The target is a DUF433 domain-containing protein from Xenococcus sp. PCC 7305.

Target sequence: MFSTIKLEDYFDFYSANDIRLKGHRVGIENILDYYLEGYTPEEINGNLPSLSLEEIHATITYYLHNRPQIDTYLADLTEDREQRYQEFYVNPPAIVRKLQAEMARRVTKKR

Starting minibinder sequence: DDLINELKNEIIDLLIALFKGDVKPEDIERIARMLAKAYKKIDKLKDDSEEIKEFEFLLKEAESMYRKLR

Here is the predicted structure of the unmutated complex.
Amino acid sequence: MFSTIKLEDYFDFYSANDIRLKGHRVGIENILDYYLEGYTPEEINGNLPSLSLEEIHATITYYLHNRPQIDTYLADLTEDREQRYQEFYVNPPAIVRKLQAEMARRVTKKR
Amino acid sequence: DDLINELKNEIIDLLIALFKGDVKPEDIERIARMLAKAYKKIDKLKDDSEEIKEFEFLLKEAESMYRKLR
């Protein structure tokens, strides 16, 4: 007898705006952003090498089954991310300032 | 500990490559490999410190910039 799996079993639903692959830090939006730009599952796997093709296909299938809801989910995340990007640009967090200083040292550092 | 330092350096190198302003076509493939390498490392981390969360944010922003170059 083959096992039976529900599509929802591939994911952790932390909140209305935070759906991730179970066991990973990767959210469904990471996969779906590639997919919607025309990337194949194999190309996505090349860019997200910790994921299996099974996990990638499960995410795409979940999207196709729930398109209106997930389209809204992705749009909401894009809006939130755009707002955070603008706040980041105006007032970078301390860790970002630290990384910017390190970048300046590396670009100008002599042997 | 070493993995975190490696991830930090890879994110810094990735941001330098993306922010240099005149990204050439040959650089796009190199940036893609840098991005994949950083994602592989960050996904292995079990740490949820604020530092790692900041790295996740920076990496997602770098990925967004990368997709715009294609």

All structures and binding effects described here are computed, not measured.

Q: Is the binder predicted to bind the target better with I12V and D43E?

A: No, about the same, so the starting design remains the reference. The smaller Val12 keeps the target's Leu99 and Glu102 but loses Met103. Glu43 still hydrogen bonds to the target's His24 and Arg25 backbone, while trading Ser50 for the backbone of Val26.

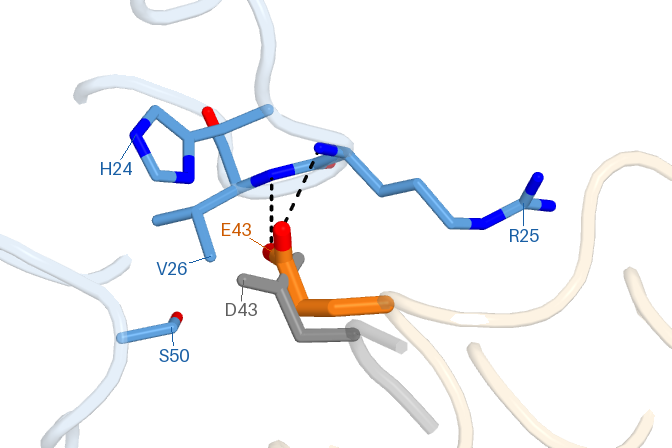
D43E, with the old side chain in gray, the new one in orange, and target His24, Arg25, Val26 and Ser50 in blue. Dashes in these pictures mark polar contacts in a single prediction; the text counts only contacts that most of the models share.

Q: Relative to the reference, would D48K be expected to raise or lower binding?

A: Lower it, most likely. Asp48, in a binder loop, forms a salt bridge with the target's Arg25. Lysine would put like charges together, which may explain why this design has no reliable modelled pose.

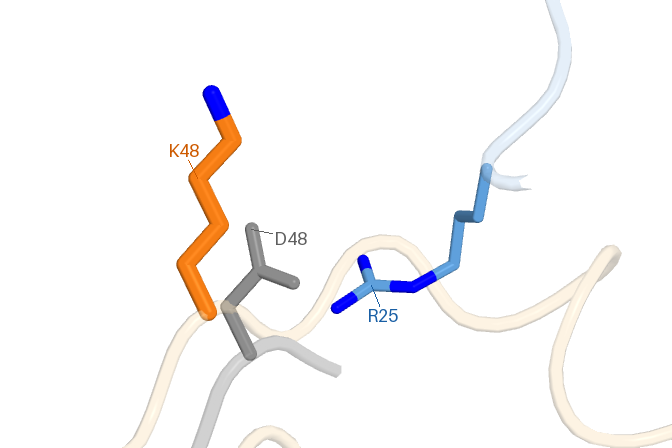
D48K beside target Arg25.

Q: What do I12V and D47E do to predicted binding?

A: They enhance it, and this design becomes the reference. Val12 rests against the target's Lys98 and Leu99, and along the same first helix the binder's Lys8, Ile16 and Phe19 gain contacts with target Ile95, Glu102 and Met103, respectively. Glu47 preserves the loop's backbone hydrogen bond to target Arg25. Valine may let the helices fit more closely, but neither mutation can be credited alone.

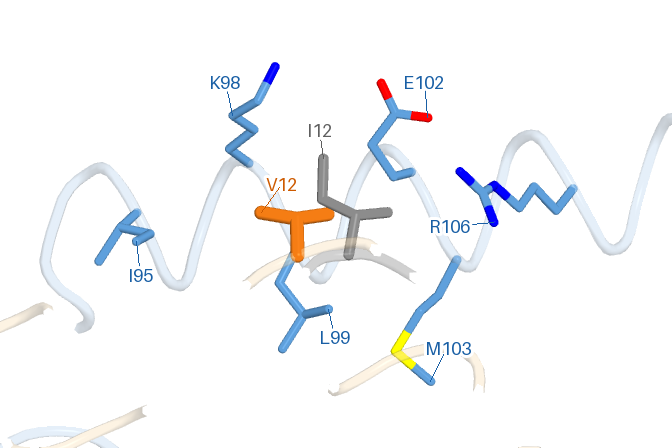
I12V among target Lys98, Leu99, Glu102 and Met103.

Q: How do F57Y and Y66I rate for predicted binding?

A: Very harmful, most likely. In the reference's third helix, Phe57 lies against the target's Arg81, Arg84, Tyr85 and Phe88, while Tyr66 meets target Tyr34 and Asn47. The mutant cannot be placed with confidence. An added hydroxyl may fit poorly at 57, or the ring may be missed at 66.

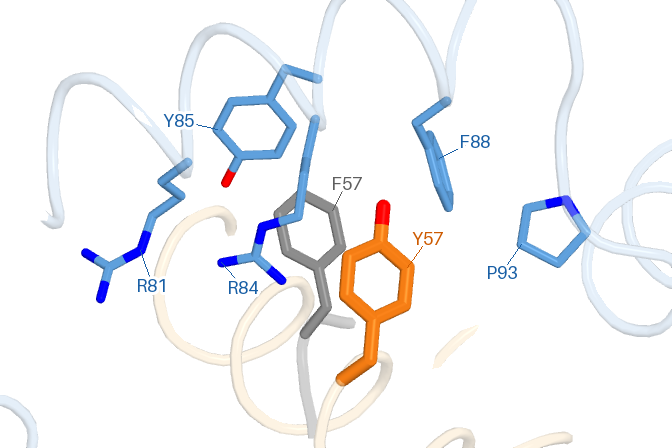
F57Y with target Arg81, Arg84, Tyr85 and Phe88.

Q: Is the binder expected to bind better with N5S?

A: Yes, better, and the mutation joins the reference. Neither Asn5 nor Ser5, near the start of the binder's first helix, makes a consistent contact with the target, so the contacts do not explain the gain.

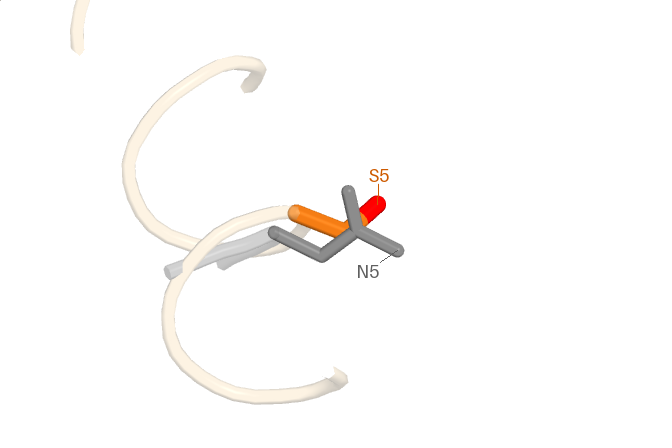
N5S, with no target residue near enough to draw.

Q: Would L45I be expected to raise or lower binding relative to the reference?

A: Neither; it would likely leave binding about the same, and the reference keeps Leu45. This loop residue hydrogen bonds to target Arg25 through its backbone, which the similarly sized isoleucine also does.

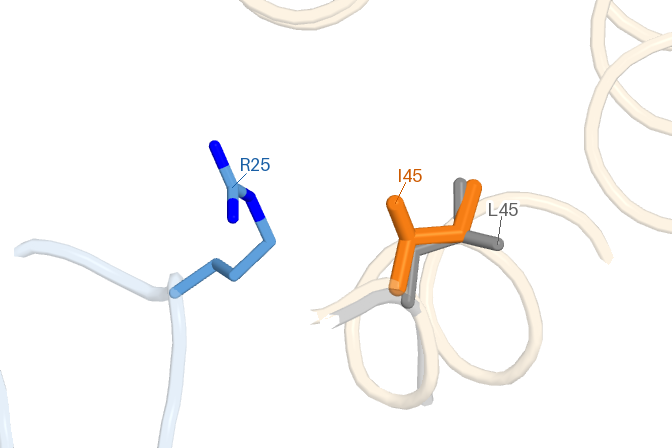
L45I next to target Arg25.

Q: Explain what V12I and E47D do to modelled binding.

A: They impair it. This design reverses the pair adopted earlier. Asp47 retains the backbone bond to target Arg25, but the binder's Ile12 and Lys8 no longer touch target Lys98, and its Tyr66 loses target Tyr34. The result supports Val12 and Glu47 together without separating their effects.

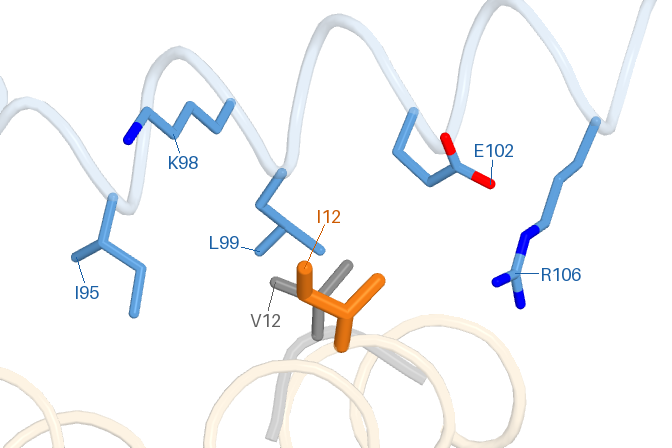
V12I near target Lys98, Leu99 and Glu102.

Q: Rate V12I with L45A for its expected effect on binding.

A: Strongly harmful, most likely. Ile12 exchanges the target's Lys98 for Arg106, and the binder's Lys8 and Ile11 come off target Ile95. Ala45 loses the backbone bond to target Arg25 and only grazes that residue. Since leucine and isoleucine both support this bond, hydrophobic bulk may hold the loop in shape, though L45A is not tested alone.

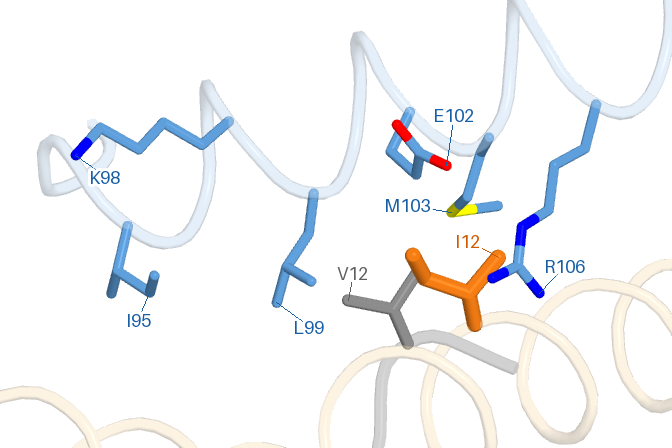
V12I with target Ile95, Lys98, Leu99, Glu102 and Arg106.

Q: Does predicted binding improve with A36L and F55Y?

A: No, it is far worse. Ala36, in the binder's second helix, sits against target Pro49, and Phe55, in the third, against target Ile95. No dependable pose emerges for the mutant. Leucine could crowd a tight spot, or tyrosine could bring a polar group into a nonpolar contact.

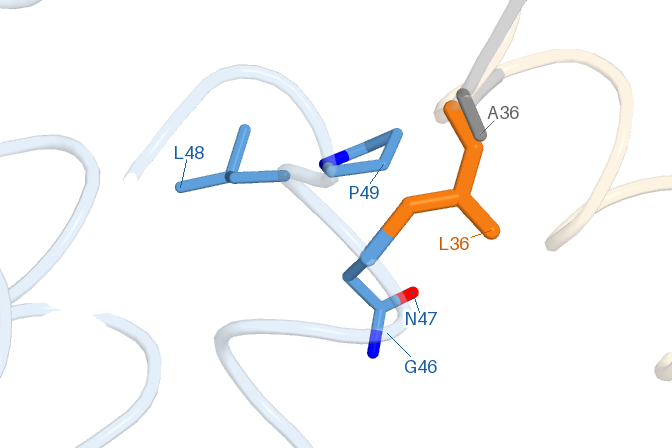
A36L facing target Gly46, Asn47, Leu48 and Pro49.

Q: Compared with the reference, should K60Q raise or lower computed binding?

A: Lower it, most likely. Lys60, in the binder's third helix, forms a salt bridge with target Glu29. The neutral Gln60 hydrogen bonds to target Asn30 instead, which apparently does not make up for the lost charge pair.

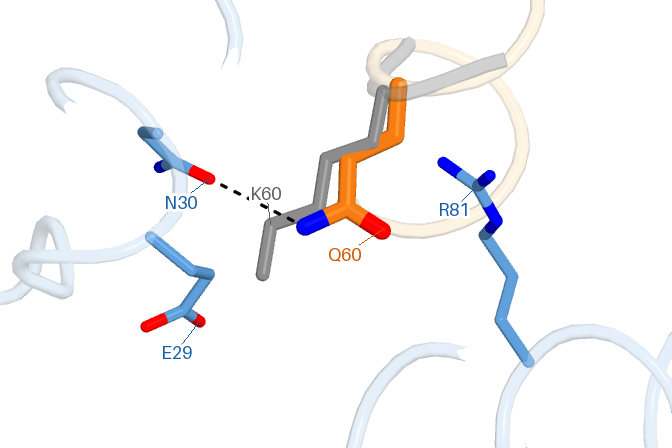
K60Q with target Glu29, Asn30 and Arg81.

Q: What do A36G and E61R do to expected binding?

A: They impair it. Without alanine's methyl group, Gly36 scarcely reaches target Pro49, and glycine also tends to weaken helices. In the third helix, Glu61's salt bridge to target Arg81 gives way to Arg61 packing and hydrogen bonding with target Tyr85. Either change could account for the decline.

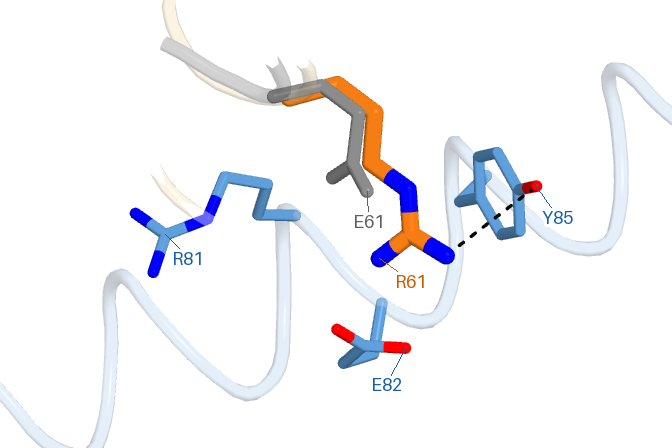
E61R near target Arg81, Glu82 and Tyr85.

Q: How does I16D rate for modelled binding?

A: Harmful, most likely. Ile16, in the binder's first helix, nestles among the target's Leu99, Glu102, Met103 and Arg106, whereas Asp16 holds no lasting contact. A short, charged side chain seems a poor match for a surface made of nonpolar residues and the carbon stems of charged ones.

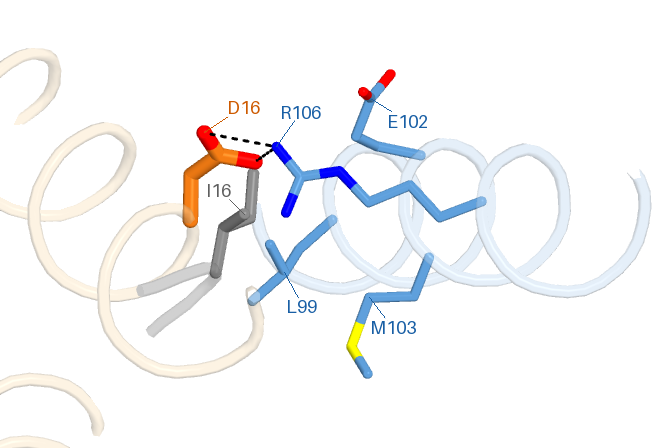
I16D facing target Leu99, Glu102, Met103 and Arg106.

Q: Is the binder predicted to bind better with I42Y?

A: Yes, better, and this design becomes the reference. Ile42, late in the second helix, hydrogen bonds to target Arg25 through its backbone, whereas Tyr42 packs against that arginine. Aromatic rings pair well with arginine's flat, positive group, a plausible source of the gain. The binder's Lys40 also picks up target Pro49, although its Glu56 loses a salt bridge to Arg25 and lies near the like-charged target Glu29.

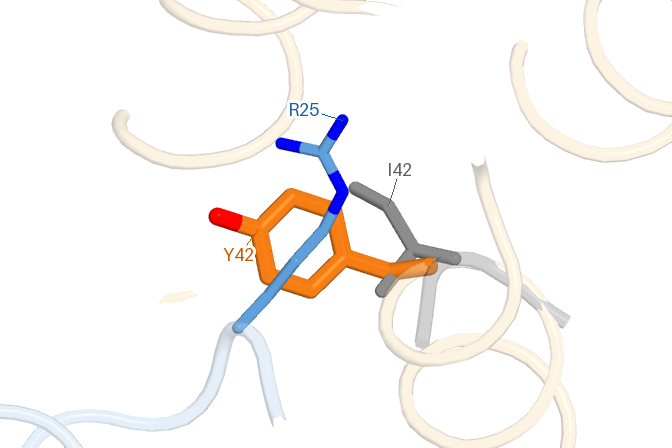
I42Y beside target Arg25.

Q: Relative to the reference, would L15R be expected to raise or lower binding?

A: Lower it sharply, most likely. Leu15, in the binder's first helix, makes a hydrophobic contact with target Leu99. With arginine there, the binder's placement is uncertain, perhaps because burying a charge against leucine is costly.

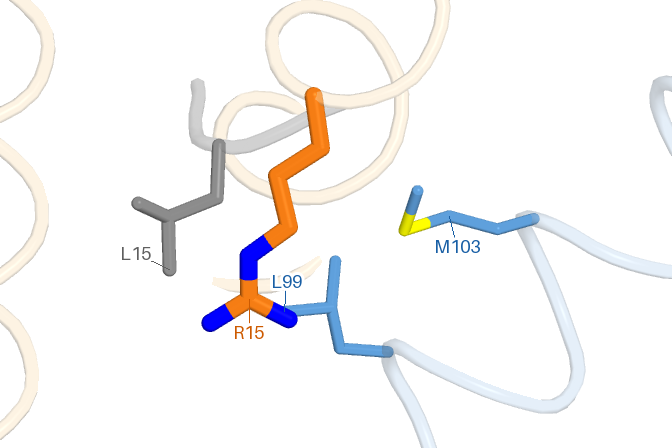
L15R laid onto the reference pose, with target Leu99 and Met103.

Q: Explain what D43N does to computed binding.

A: It impairs it severely. Asp43, at the end of the binder's second helix, hydrogen bonds to the target's His24 and the backbone of Arg25 and Val26, and touches Ser50. Asparagine is nearly the same size, yet yields no trustworthy pose. Because glutamate is tolerated in the earlier design with I12V, the site probably needs a carboxylate more than an exact length.

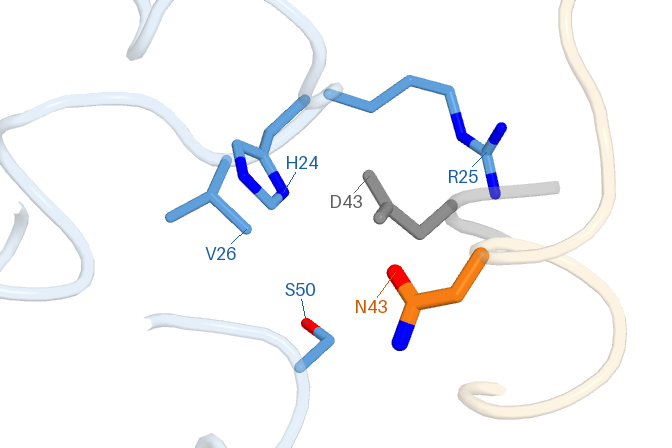
D43N among target His24, Arg25, Val26 and Ser50.

Q: Rate L15R with I52V for its predicted effect on binding.

A: Very harmful, most likely. The binder adopts a different pose, with Arg15 against target Asn47 where Leu15 had met target Leu99. Ile52, in the binder's third helix, only brushes target Arg25, and Val52 has no stable contact. Judging by its effect alone, L15R could explain the loss.

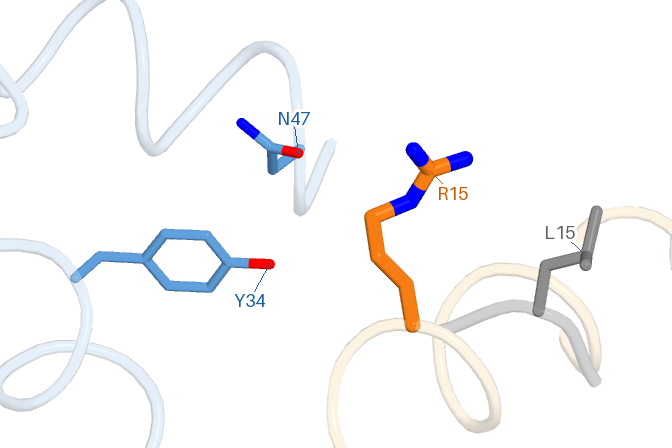
L15R with the old binder laid onto the new pose, near target Tyr34 and Asn47.

Q: Is binding expected to be better with L15R and L45I?

A: No, much worse. The reference's Leu15 and Leu45 contact target Leu99 and Arg25, respectively, and the mutant finds no convincing pose. L45I alone is about neutral in an earlier reference, so the arginine is the likelier cause.

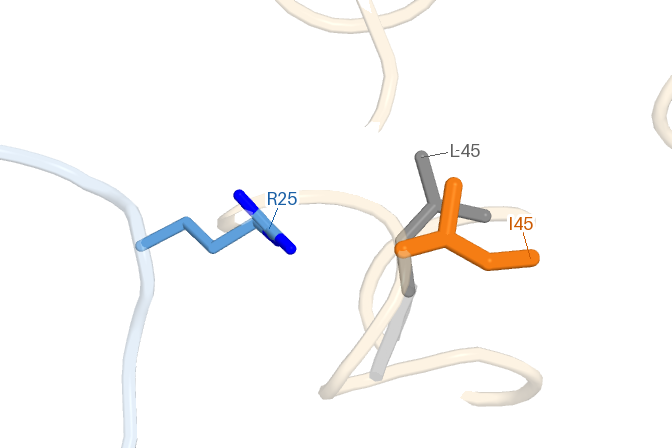
L45I laid onto the reference pose, beside target Arg25.

Q: Would F57P raise or lower predicted binding relative to the reference?

A: Lower it greatly, most likely. The binder's Phe57 packs among target Arg81, Arg84, Tyr85 and Phe88, and its backbone hydrogen bonds to Arg81. Proline removes the aromatic ring and may distort the third helix, and the complex cannot be modelled reliably.

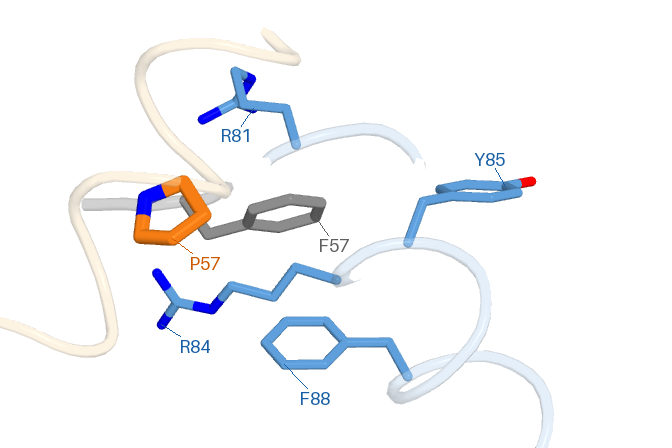
F57P laid onto the reference pose, with target Arg81, Arg84, Tyr85 and Phe88.

Q: What do L15R and D48E do to modelled binding?

A: They impair it greatly. In the reference, Leu15 touches target Leu99 and Asp48 pairs with target Arg25, while the mutant has no well-defined pose. Glutamate keeps the negative charge, but any effect of its extra length is masked by L15R.

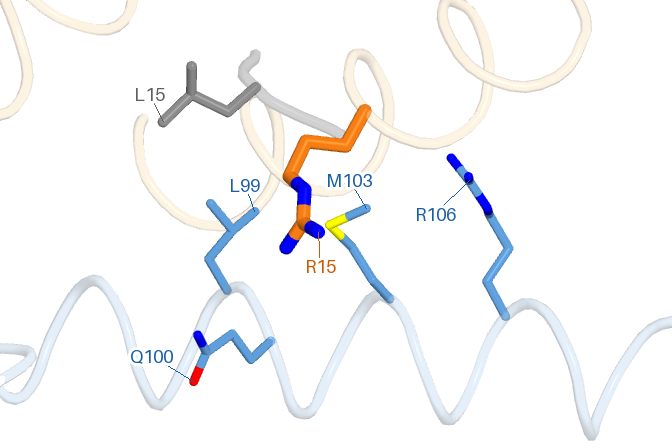
L15R laid onto the reference pose, near target Leu99, Gln100, Met103 and Arg106.

The best design overall carries N5S, I12V, I42Y and D47E. It is predicted to bind far better than the starting design, and its interface is modelled with confidence.

Final sequence: DDLISELKNEIVDLLIALFKGDVKPEDIERIARMLAKAYKKYDKLKEDSEEIKEFEFLLKEAESMYRKLR

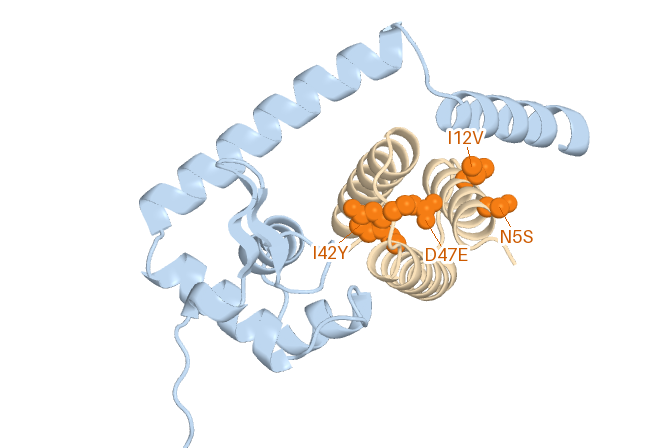
The final complex, with the target in pale blue, the binder in pale orange, and side chains that differ from the start as orange spheres.

The predictions favor a binder that surrounds the target's Arg25 loop, with an aromatic ring at position 42, carboxylates at 43 and 48, and backbone hydrogen bonds from 45 and 47. Position 45 appears to need a bulky aliphatic side chain.

Against the target helix running from Ile95 to Arg106, they favor a nonpolar binder face of Val12, Leu15, Ile16 and Phe19, with valine's benefit seen only alongside Glu47. The binder's Phe57 suits the patch around target Tyr85 and Phe88, and its small Ala36 suits target Pro49. Complementary charges complete the interface: binder Lys60 with target Glu29, Glu61 with target Arg81, and Arg67 with target Asp33 and Glu37.

The predictions argue against putting charge at binder positions 15 or 16, neutralizing 43 or 60, reversing the charge at 48, or placing proline at 57. On the weaker evidence of paired mutations, they also discourage resizing Ala36, shrinking Leu45, reversing the charge of Glu61, replacing Tyr66 with isoleucine, and adding hydroxyls to Phe55 or Phe57.